Editing an antibody Fv against aminoalkylphosphonate N-acetyltransferase

The target is a bacterial aminoalkylphosphonate N-acetyltransferase: MNIRPARAEDSFSLTALLNELGYGDTESFMARRLQQLVADPDELLIVAEDQQSVLGFLSLHFIPQLALAGDFARISYFCVAEGARSKGLGQQLLQYAEQQARKRGCDRMEVHCNEKRIKANQFYARENYLESPRYRIKSLLA

We start from this Fv, its heavy (HC) and light (LC) chains each numbered sequentially: VH: EVQLVESGGGLVQPGGSLRLSCAASGFDFDDYRIHWVRQAPGKGLEWVASINRMIDTTYYADSVKGRFTISADTSKNTAYLQMNSLRAEDTAVYYCARNFIWSLLYWGQGTLVTVSS VL: DIQMTQSPSSLSASVGDRVTITCRASQRVYDNSFLAWYQQKPGKAPKLLIYSASRLASGVPSRFSGSRSGTDFTLTISSLQPEDFATYYCQQADVYGRLTFGQGTKVEIK

Here is the predicted structure of the unmutated complex.
Amino acid sequence: MNIRPARAEDSFSLTALLNELGYGDTESFMARRLQQLVADPDELLIVAEDQQSVLGFLSLHFIPQLALAGDFARISYFCVAEGARSKGLGQQLLQYAEQQARKRGCDRMEVHCNEKRIKANQFYARENYLESPRYRIKSLLA
Amino acid sequence: EVQLVESGGGLVQPGGSLRLSCAASGFDFDDYRIHWVRQAPGKGLEWVASINRMIDTTYYADSVKGRFTISADTSKNTAYLQMNSLRAEDTAVYYCARNFIWSLLYWGQGTLVTVSS
Amino acid sequence: DIQMTQSPSSLSASVGDRVTITCRASQRVYDNSFLAWYQQKPGKAPKLLIYSASRLASGVPSRFSGSRSGTDFTLTISSLQPEDFATYYCQQADVYGRLTFGQGTKVEIK
């Protein structure tokens, strides 16, 4: 098992894993978006690979803070393929991301996880992520 | 242990309807995609449909789109294939199977559907 | 649509022979994750042999192996045994997890 930064060749695999998260309309722009994210110093996109099979990914965004010396490290998207979840890939991806955030001097890791995702929330609780105050959104579309 | 058991097959006339069931046990039903795959007598395998309960998404082969509906009832750990407007070419053994890294590790025994006058 | 062309459609071989079955995708190379091989004996459900192009499923004998070169995917049986009489299918998945199977290769033991 090898955890590494994403590469341009990963676009098909990332599209498939995003479909497992319910994001089914990314194929048309994935190659361009991947190139953009790989080049962005405020993004870290990592994959879990085994024998030329990409079985999971974690997308991390670093967010400067006005009132804190360290950035926040936000998990934007995180998926492990069905059938590979019993292999501890989720924990390995998360630990790698947390190590990178610590090296960068980040203040905290954060994630916004829909309460309906029971298994995902149980995973974050086991990894010592605490529930935080309410997150609110407002659409800016018509 | 992981088990998948199909039922509901039988003889039906062209234009008729039939509902197949796939009773699952031994795994967390909502964590895995369930597929239907069919095999006409003496022919190869043909993928028919899939459902992902975690994100409420279904997919269909072009040959059955608009006629077949895959669904699931988590409280019963059962997937269903509702087959409408049946044709002779739908005659096949229908298998349900559980997804495993974009492949099918666990299969049921199959249920025969015969569409004939 | 992805088309899978599997060859040969049938073959006969002797016990101990090395057997190779090839499947060709109609489109460019994908990640190994989306490729599989199945064995099916008469009256039985298919059995997964190889997943992710080259990984053996649990309980599958080590004489089976899979590989990929470009759009060509191969299943190899290094030393054919009498119990390997069956039909073999390749499979590819697309990014939505929709599956396409090859037409099958019937392997007969001389």
């Amino acid at each position: 098992m090898n955890i590494r930064p994403a590469r341009a060749e990963d676009s098909f695999s990332l599209t498939a894993l995003l479909n497992e998260l319910g994001y089914g309309d990314t194929e048309s722009f994935m190659a361009r978006r991947l190139q953009q994210l790989v080049a962005d110093p405020d993004e870290l996109l990592i994959v879990a690979e085994d024998q030329q099979s990409v079985l999971g990914f974690l997308s991390l965004h670093f967010i400067p803070q006005l009132a804190l010396a360290g950035d926040f490290a936000r998990i934007s998207y995180f998926c492990v393929a069905e059938g590979a979840r019993s292999k501890g890939l989720g924990q390995q991806l998360l630990q790698y991301a947390e190590q990178q955030a610590r090296k960068r001097g980040c203040d905290r890791m954060e994630v916004h996880c829909n309460e309906k995702r029971i298994k995902a929330n149980q995973f974050y609780a086991r990894e010592n992520y605490l529930e935080s105050p309410r997150y609110r959104i407002k659409s800016l579309l018509a | 242990e992981v088990q998948l058991v199909e039922s509901g097959g039988g003889l039906v006339q062209p234009g008729g309807s039939l509902r197949l069931s796939c009773a699952a046990s031994g795994f967390d039903f909502d964590d895995y995609r369930i597929h239907w795959v069919r095999q006409a007598p003496g022919k190869g395998l043909e993928w028919v449909a899939s459902i992902n309960r975690m994100i409420d998404t279904t997919y269909y082969a072009d040959s059955v789109k608009g006629r077949f509906t895959i669904s699931a009832d988590t409280s019963k750990n059962t997937a269903y294939l509702q087959m409408n407007s049946l044709r002779a070419e739908d005659t096949a053994v229908y298998y349900c199977a559980r997804n495993f890294i974009w492949s099918l590790l666990y299969w049921g025994q199959g249920t025969l559907v015969t569409v004939s006058s | 649509d992805i088309q899978m062309t599997q060859s040969p459609s049938s073959l006969s071989a002797s016990v101990g022979d090395r057997v190779t079955i090839t499947c060709r995708a109609s489109q460019r190379v994908y990640d190994n994750s989306f490729l599989a091989w199945y064995q099916q004996k008469p009256g039985k459900a298919p059995k997964l042999l190889i997943y992710s192009a080259s990984r053996l499923a649990s309980g599958v004998p080590s004489r089976f192996s899979g590989s990929r070169s470009g759009t060509d995917f191969t299943l190899t049986i290094s030393s054919l045994q009498p119990e390997d009489f069956a039909t073999y299918y390749c499979q590819q998945a697309d990014v939505y997890g929709r599956l396409t199977f090859g037409q099958g290769t019937k392997v007969e033991i001389k």

Every structure here is predicted, and every verdict on binding is computed from those models rather than measured.

1. Carrying HC Y32→P/LC Y96→N, the modelled complex appears less stable than the start. LC Y96 lies against target N19 and G24 and hydrogen-bonds to the G24 backbone, whereas asparagine only bonds to N19. HC Y32 hardly reaches the target, but its neighbour HC D31 loses bonds to target R85 and K119, perhaps because proline distorts the loop.

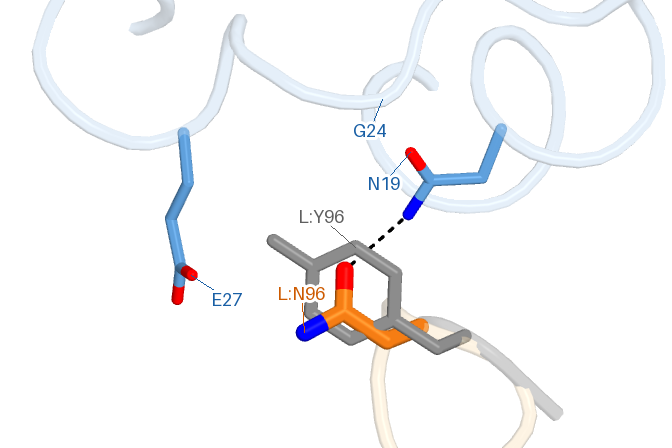
LC Y96→N beside target N19, G24 and E27, with the old side chain gray, the new one orange and target residues blue. Each close-up shows one of several predicted models, with close polar atoms joined by dashes; the text follows the consensus of the predictions, so the two can differ.

2. For the HC D31→R/LC Y30→W variant, predicted affinity falls sharply. HC D31 normally forms a salt bridge with target K119, and LC Y30 rests on target F12. The variant cannot be placed reliably, so repulsion between arginine and lysine is only a plausible explanation.

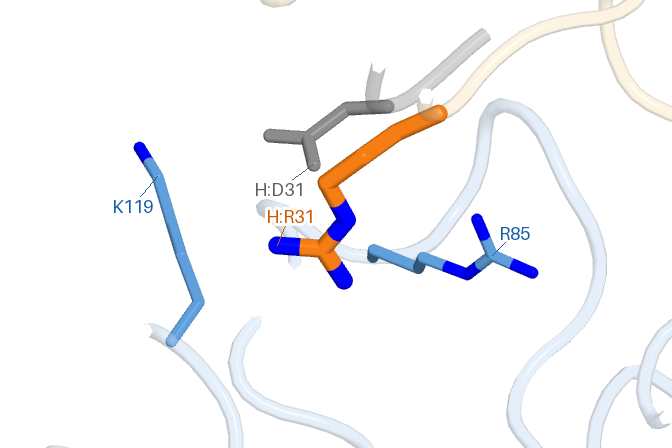
HC D31→R with target R85 and K119.

3. With LC S33→D/LC S54→K, predicted binding suffers badly. LC S33 hydrogen-bonds twice to target S53, while LC S54 only grazes target Q51. No dependable arrangement emerges for the variant; burying a charge in place of LC S33 may be costly.

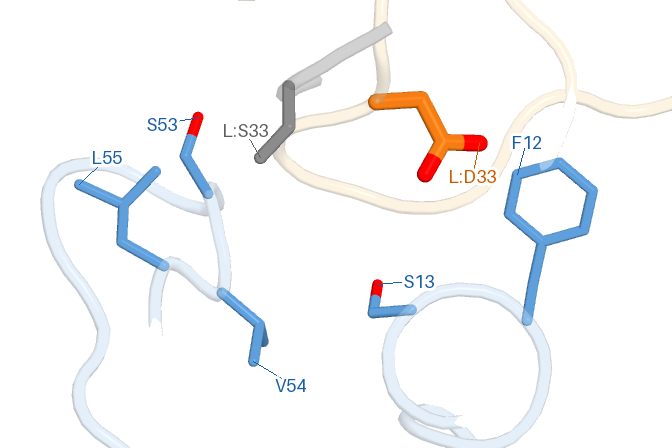
LC S33→D, overlaid on the earlier design's pose, with target F12, S13, S53, V54 and L55.

4. LC S33→A makes computed binding little different. Alanine gives up the side-chain hydrogen bond to target S53, but keeps the backbone bond and nestles against that residue. The hydroxyl seems dispensable, and we stay with the start.

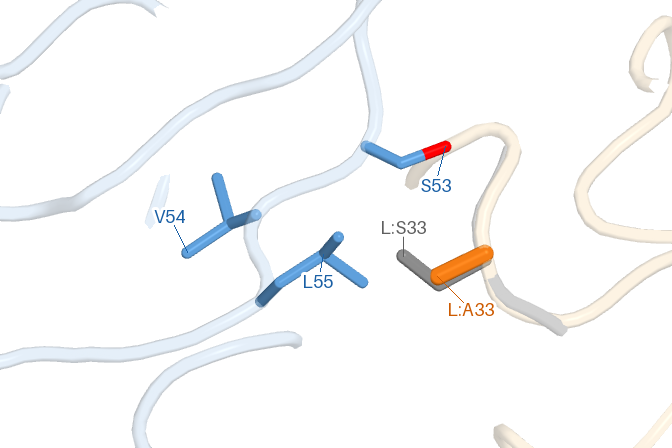
LC S33→A with target S53, V54 and L55.

5. Carrying HC I101→E, the modelled complex appears about as stable as the start. Isoleucine covers target G83 and A84 and pairs backbone to backbone with target E82; glutamate instead touches E82 and bonds to the G83 backbone. HC R98 gains a salt bridge to target E82 while both bridges to target K119 disappear, so gains and losses may cancel.

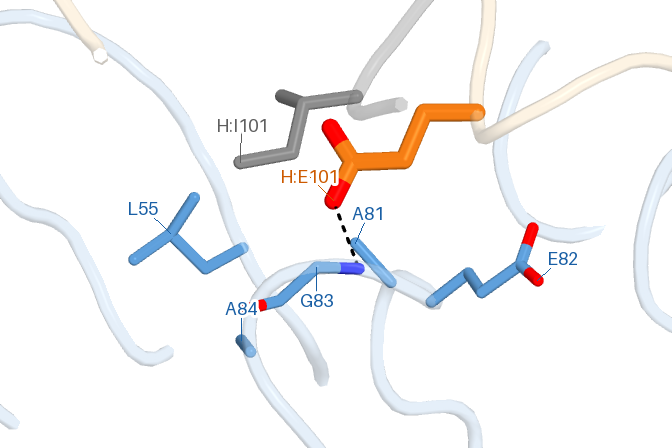
HC I101→E with target L55 and A81 through A84.

6. For HC F100→V/LC Y30→D/LC N32→D, expected affinity drops steeply. Originally HC F100 sits on target G83, LC Y30 on target F12, and LC N32 bonds to the backbone of target Q51 and Q52. The new contacts are uncertain. Removing two rings could hurt, as could adding acids near an already acidic surface.

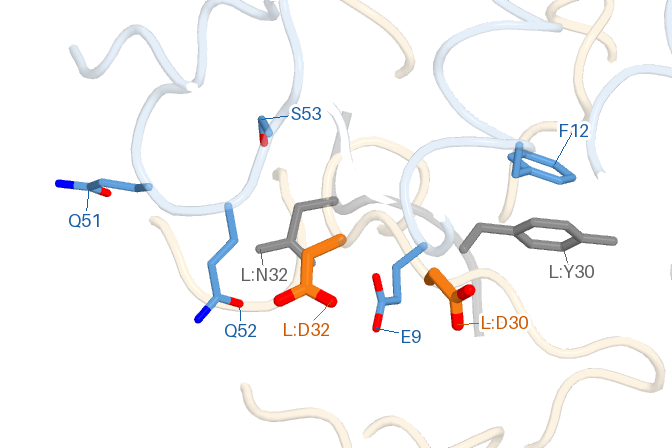
LC Y30→D/LC N32→D with target E9, F12, Q51, Q52 and S53.

7. With HC F100→Y/LC S33→D/LC Y96→R, predicted binding suffers heavily. The original residues meet target G83, S53 and the N19 and G24 pair, respectively, and the variant has no trustworthy placement. LC S33→D has now appeared in two large losses, making it a suspect, though neither isolates it.

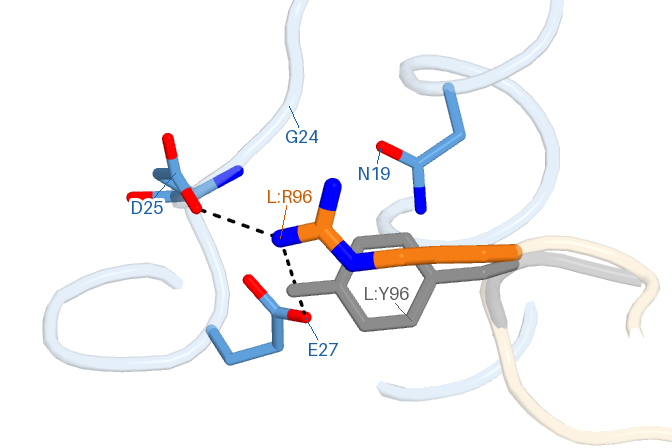
LC Y96→R with target N19, G24, D25 and E27.

8. HC Y32→H/LC N32→S/LC S33→M makes computed binding weaker. The histidine, like the tyrosine, only brushes the target. LC S32 loses the bonds to target Q51 and Q52, and LC M33 trades hydrogen bonds for packing against target S13 and S53. LC D31 also releases the target V54 backbone, suggesting that bulk cannot replace this loop's polar network.

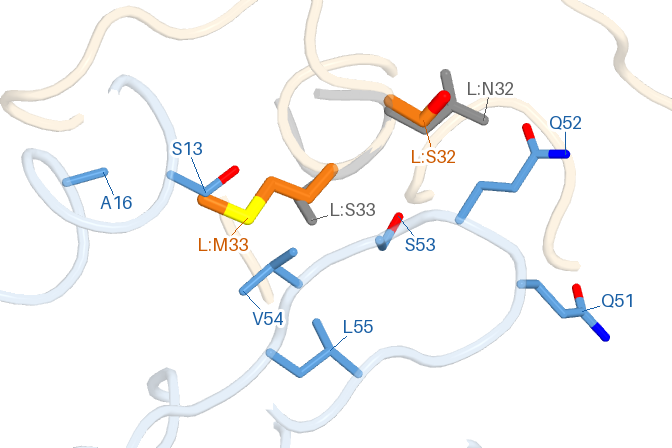
LC N32→S/LC S33→M with target S13, A16 and Q51 through L55.

9. Carrying HC W102→F/LC D31→I, the modelled complex appears far less stable, with no convincing docking. HC W102 covers a hydrophobic patch of target A16, L17 and A81, which a smaller ring may fill poorly. LC D31 hydrogen-bonds to target S13 and V54, which an isoleucine side chain cannot do. Either edit could be responsible.

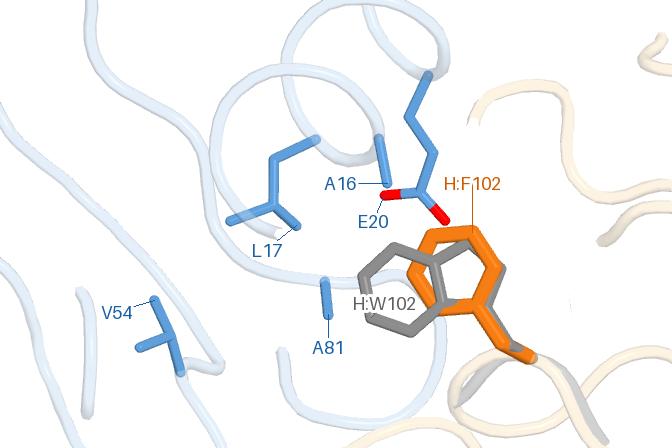
HC W102→F with target A16, L17, E20, V54 and A81.

10. For the LC R55→W variant, predicted affinity falls a long way. Arginine forms a salt bridge with target D50, and with tryptophan the binding geometry becomes uncertain. This lone edit suggests that the charge pair matters, that the bulky ring does not fit, or both.

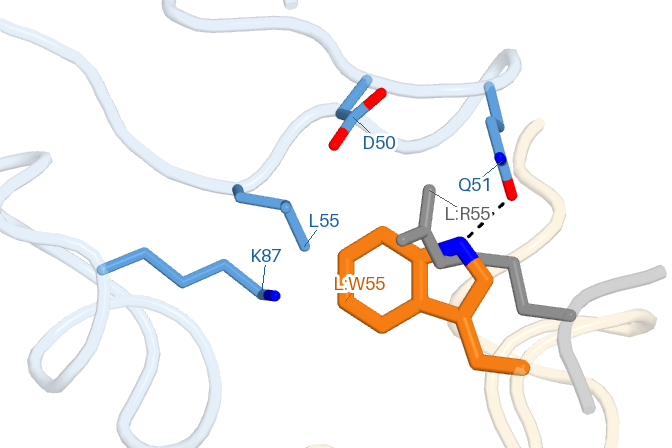
LC R55→W with target D50, Q51, L55 and K87.

11. With HC I55→V, predicted binding improves. Isoleucine contacts target E20 and G22; valine, one carbon smaller, contacts target L21 and G22. HC N52 gains a hydrogen bond to the target E20 backbone, although LC S33 loses its backbone bond to target S53. Trimming the side chain may let the loop settle closer. This becomes the best design so far.

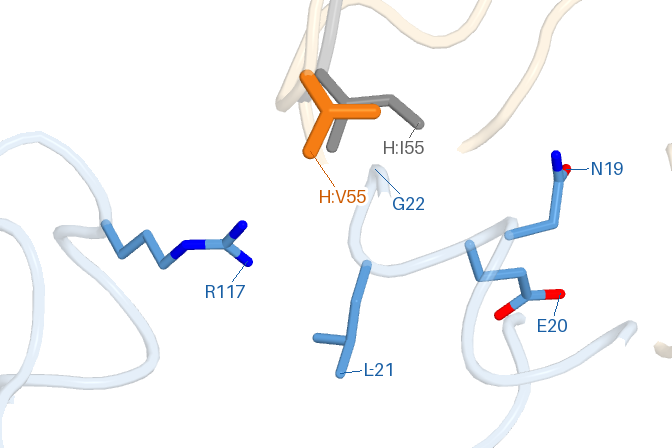
HC I55→V with target N19 through G22 and R117.

12. HC Y32→S/HC M54→Y/LC Y96→R leaves computed binding about level with the best design so far. Two marginal positions gain hydrogen bonds, HC S32 to target E82 and HC Y54 to target R117. LC Y96, by now bonded to target E27, gives way to an arginine that forms a salt bridge there. However, HC R33 loses its bridge to target E20, possibly offsetting these gains. We keep none of these edits.

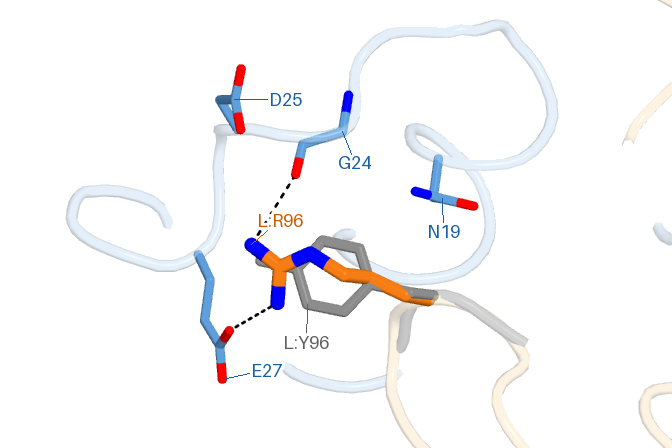
LC Y96→R near target N19, G24, D25 and E27.

13. Carrying HC Y32→S/HC R33→T/LC Y96→R, the modelled complex appears more stable than the best design so far. HC position 32 stays peripheral. HC T33 surrenders arginine's salt bridges to target E20 and E82, but holds E82 through both backbone and hydroxyl. LC R96 replaces tyrosine's hydrogen bond to target E27 with bridges to target D25 and E27, and also bonds to target N19 and G24. Comparison with step 12 hints that threonine suits this combination, but HC position 54 differs too. All three edits carry forward.

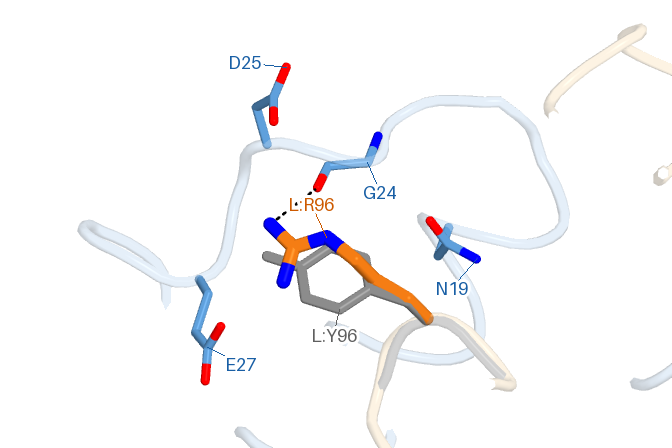
LC Y96→R alongside target N19, G24, D25 and E27.

14. For LC Y30→S/LC L35→F, predicted affinity rises over the best design so far, and both edits stay. LC Y30 no longer has a lasting contact, serine merely skims target E9 and Q52, and neither residue at LC position 35 steadily engages the target. LC V29 now meets target F12, while hydrogen bonds to target E20 and Q52 are lost. The loop may have shifted, but the contacts do not clearly explain the gain.

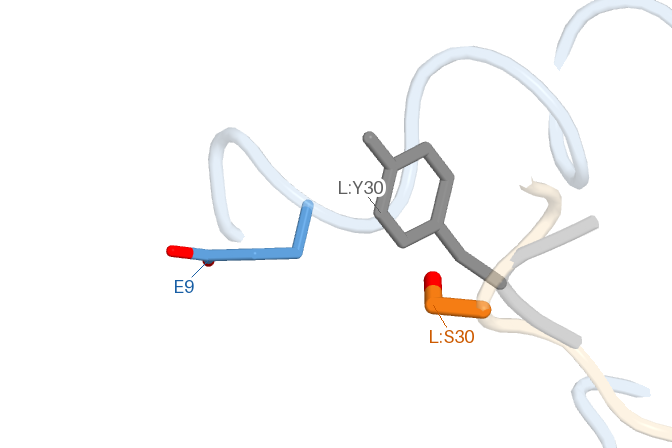
LC Y30→S with target E9.

The overall best carries HC Y32→S/R33→T/I55→V and LC Y30→S/L35→F/Y96→R. Its interface is confidently modelled, and it is predicted to bind far better than the start: VH: EVQLVESGGGLVQPGGSLRLSCAASGFDFDDSTIHWVRQAPGKGLEWVASINRMVDTTYYADSVKGRFTISADTSKNTAYLQMNSLRAEDTAVYYCARNFIWSLLYWGQGTLVTVSS VL: DIQMTQSPSSLSASVGDRVTITCRASQRVSDNSFFAWYQQKPGKAPKLLIYSASRLASGVPSRFSGSRSGTDFTLTISSLQPEDFATYYCQQADVRGRLTFGQGTKVEIK

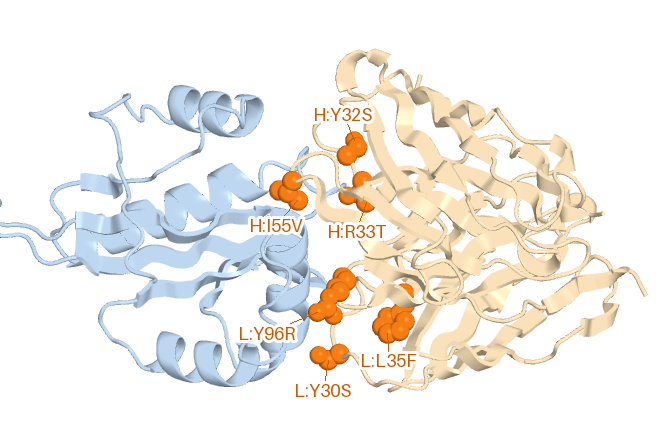
The final complex, with the target pale blue, the binder pale orange and side chains that differ from the start as orange spheres.

So what does this target want? The predictions favor a hydrophobic centre: HC W102 on target A16, L17 and A81, LC F34 and V95 around target F12 and A16, and HC F100 and I101 over target G83, although HC position 101 tolerates glutamate.

Around that centre, they favor complementary charges, with HC D28 and D31 facing target K119, LC R55 facing target D50, and LC R96 facing target E27. That last arginine appears in an improvement only alongside HC S32 and T33. They also favor compact side chains: LC D31 and N32 bonding to the backbone of target Q51, Q52 and V54, serine or alanine at LC position 33, HC T33 and N99 bonding to target E82, and HC V55 against target G22.

The clearest edit to avoid is LC R55→W. With less certainty, because the edits come in groups, the predictions also disfavor aspartate or methionine at LC position 33, replacing LC D31 or N32, proline at HC position 32, reversing the charge of HC D31, and shrinking HC W102.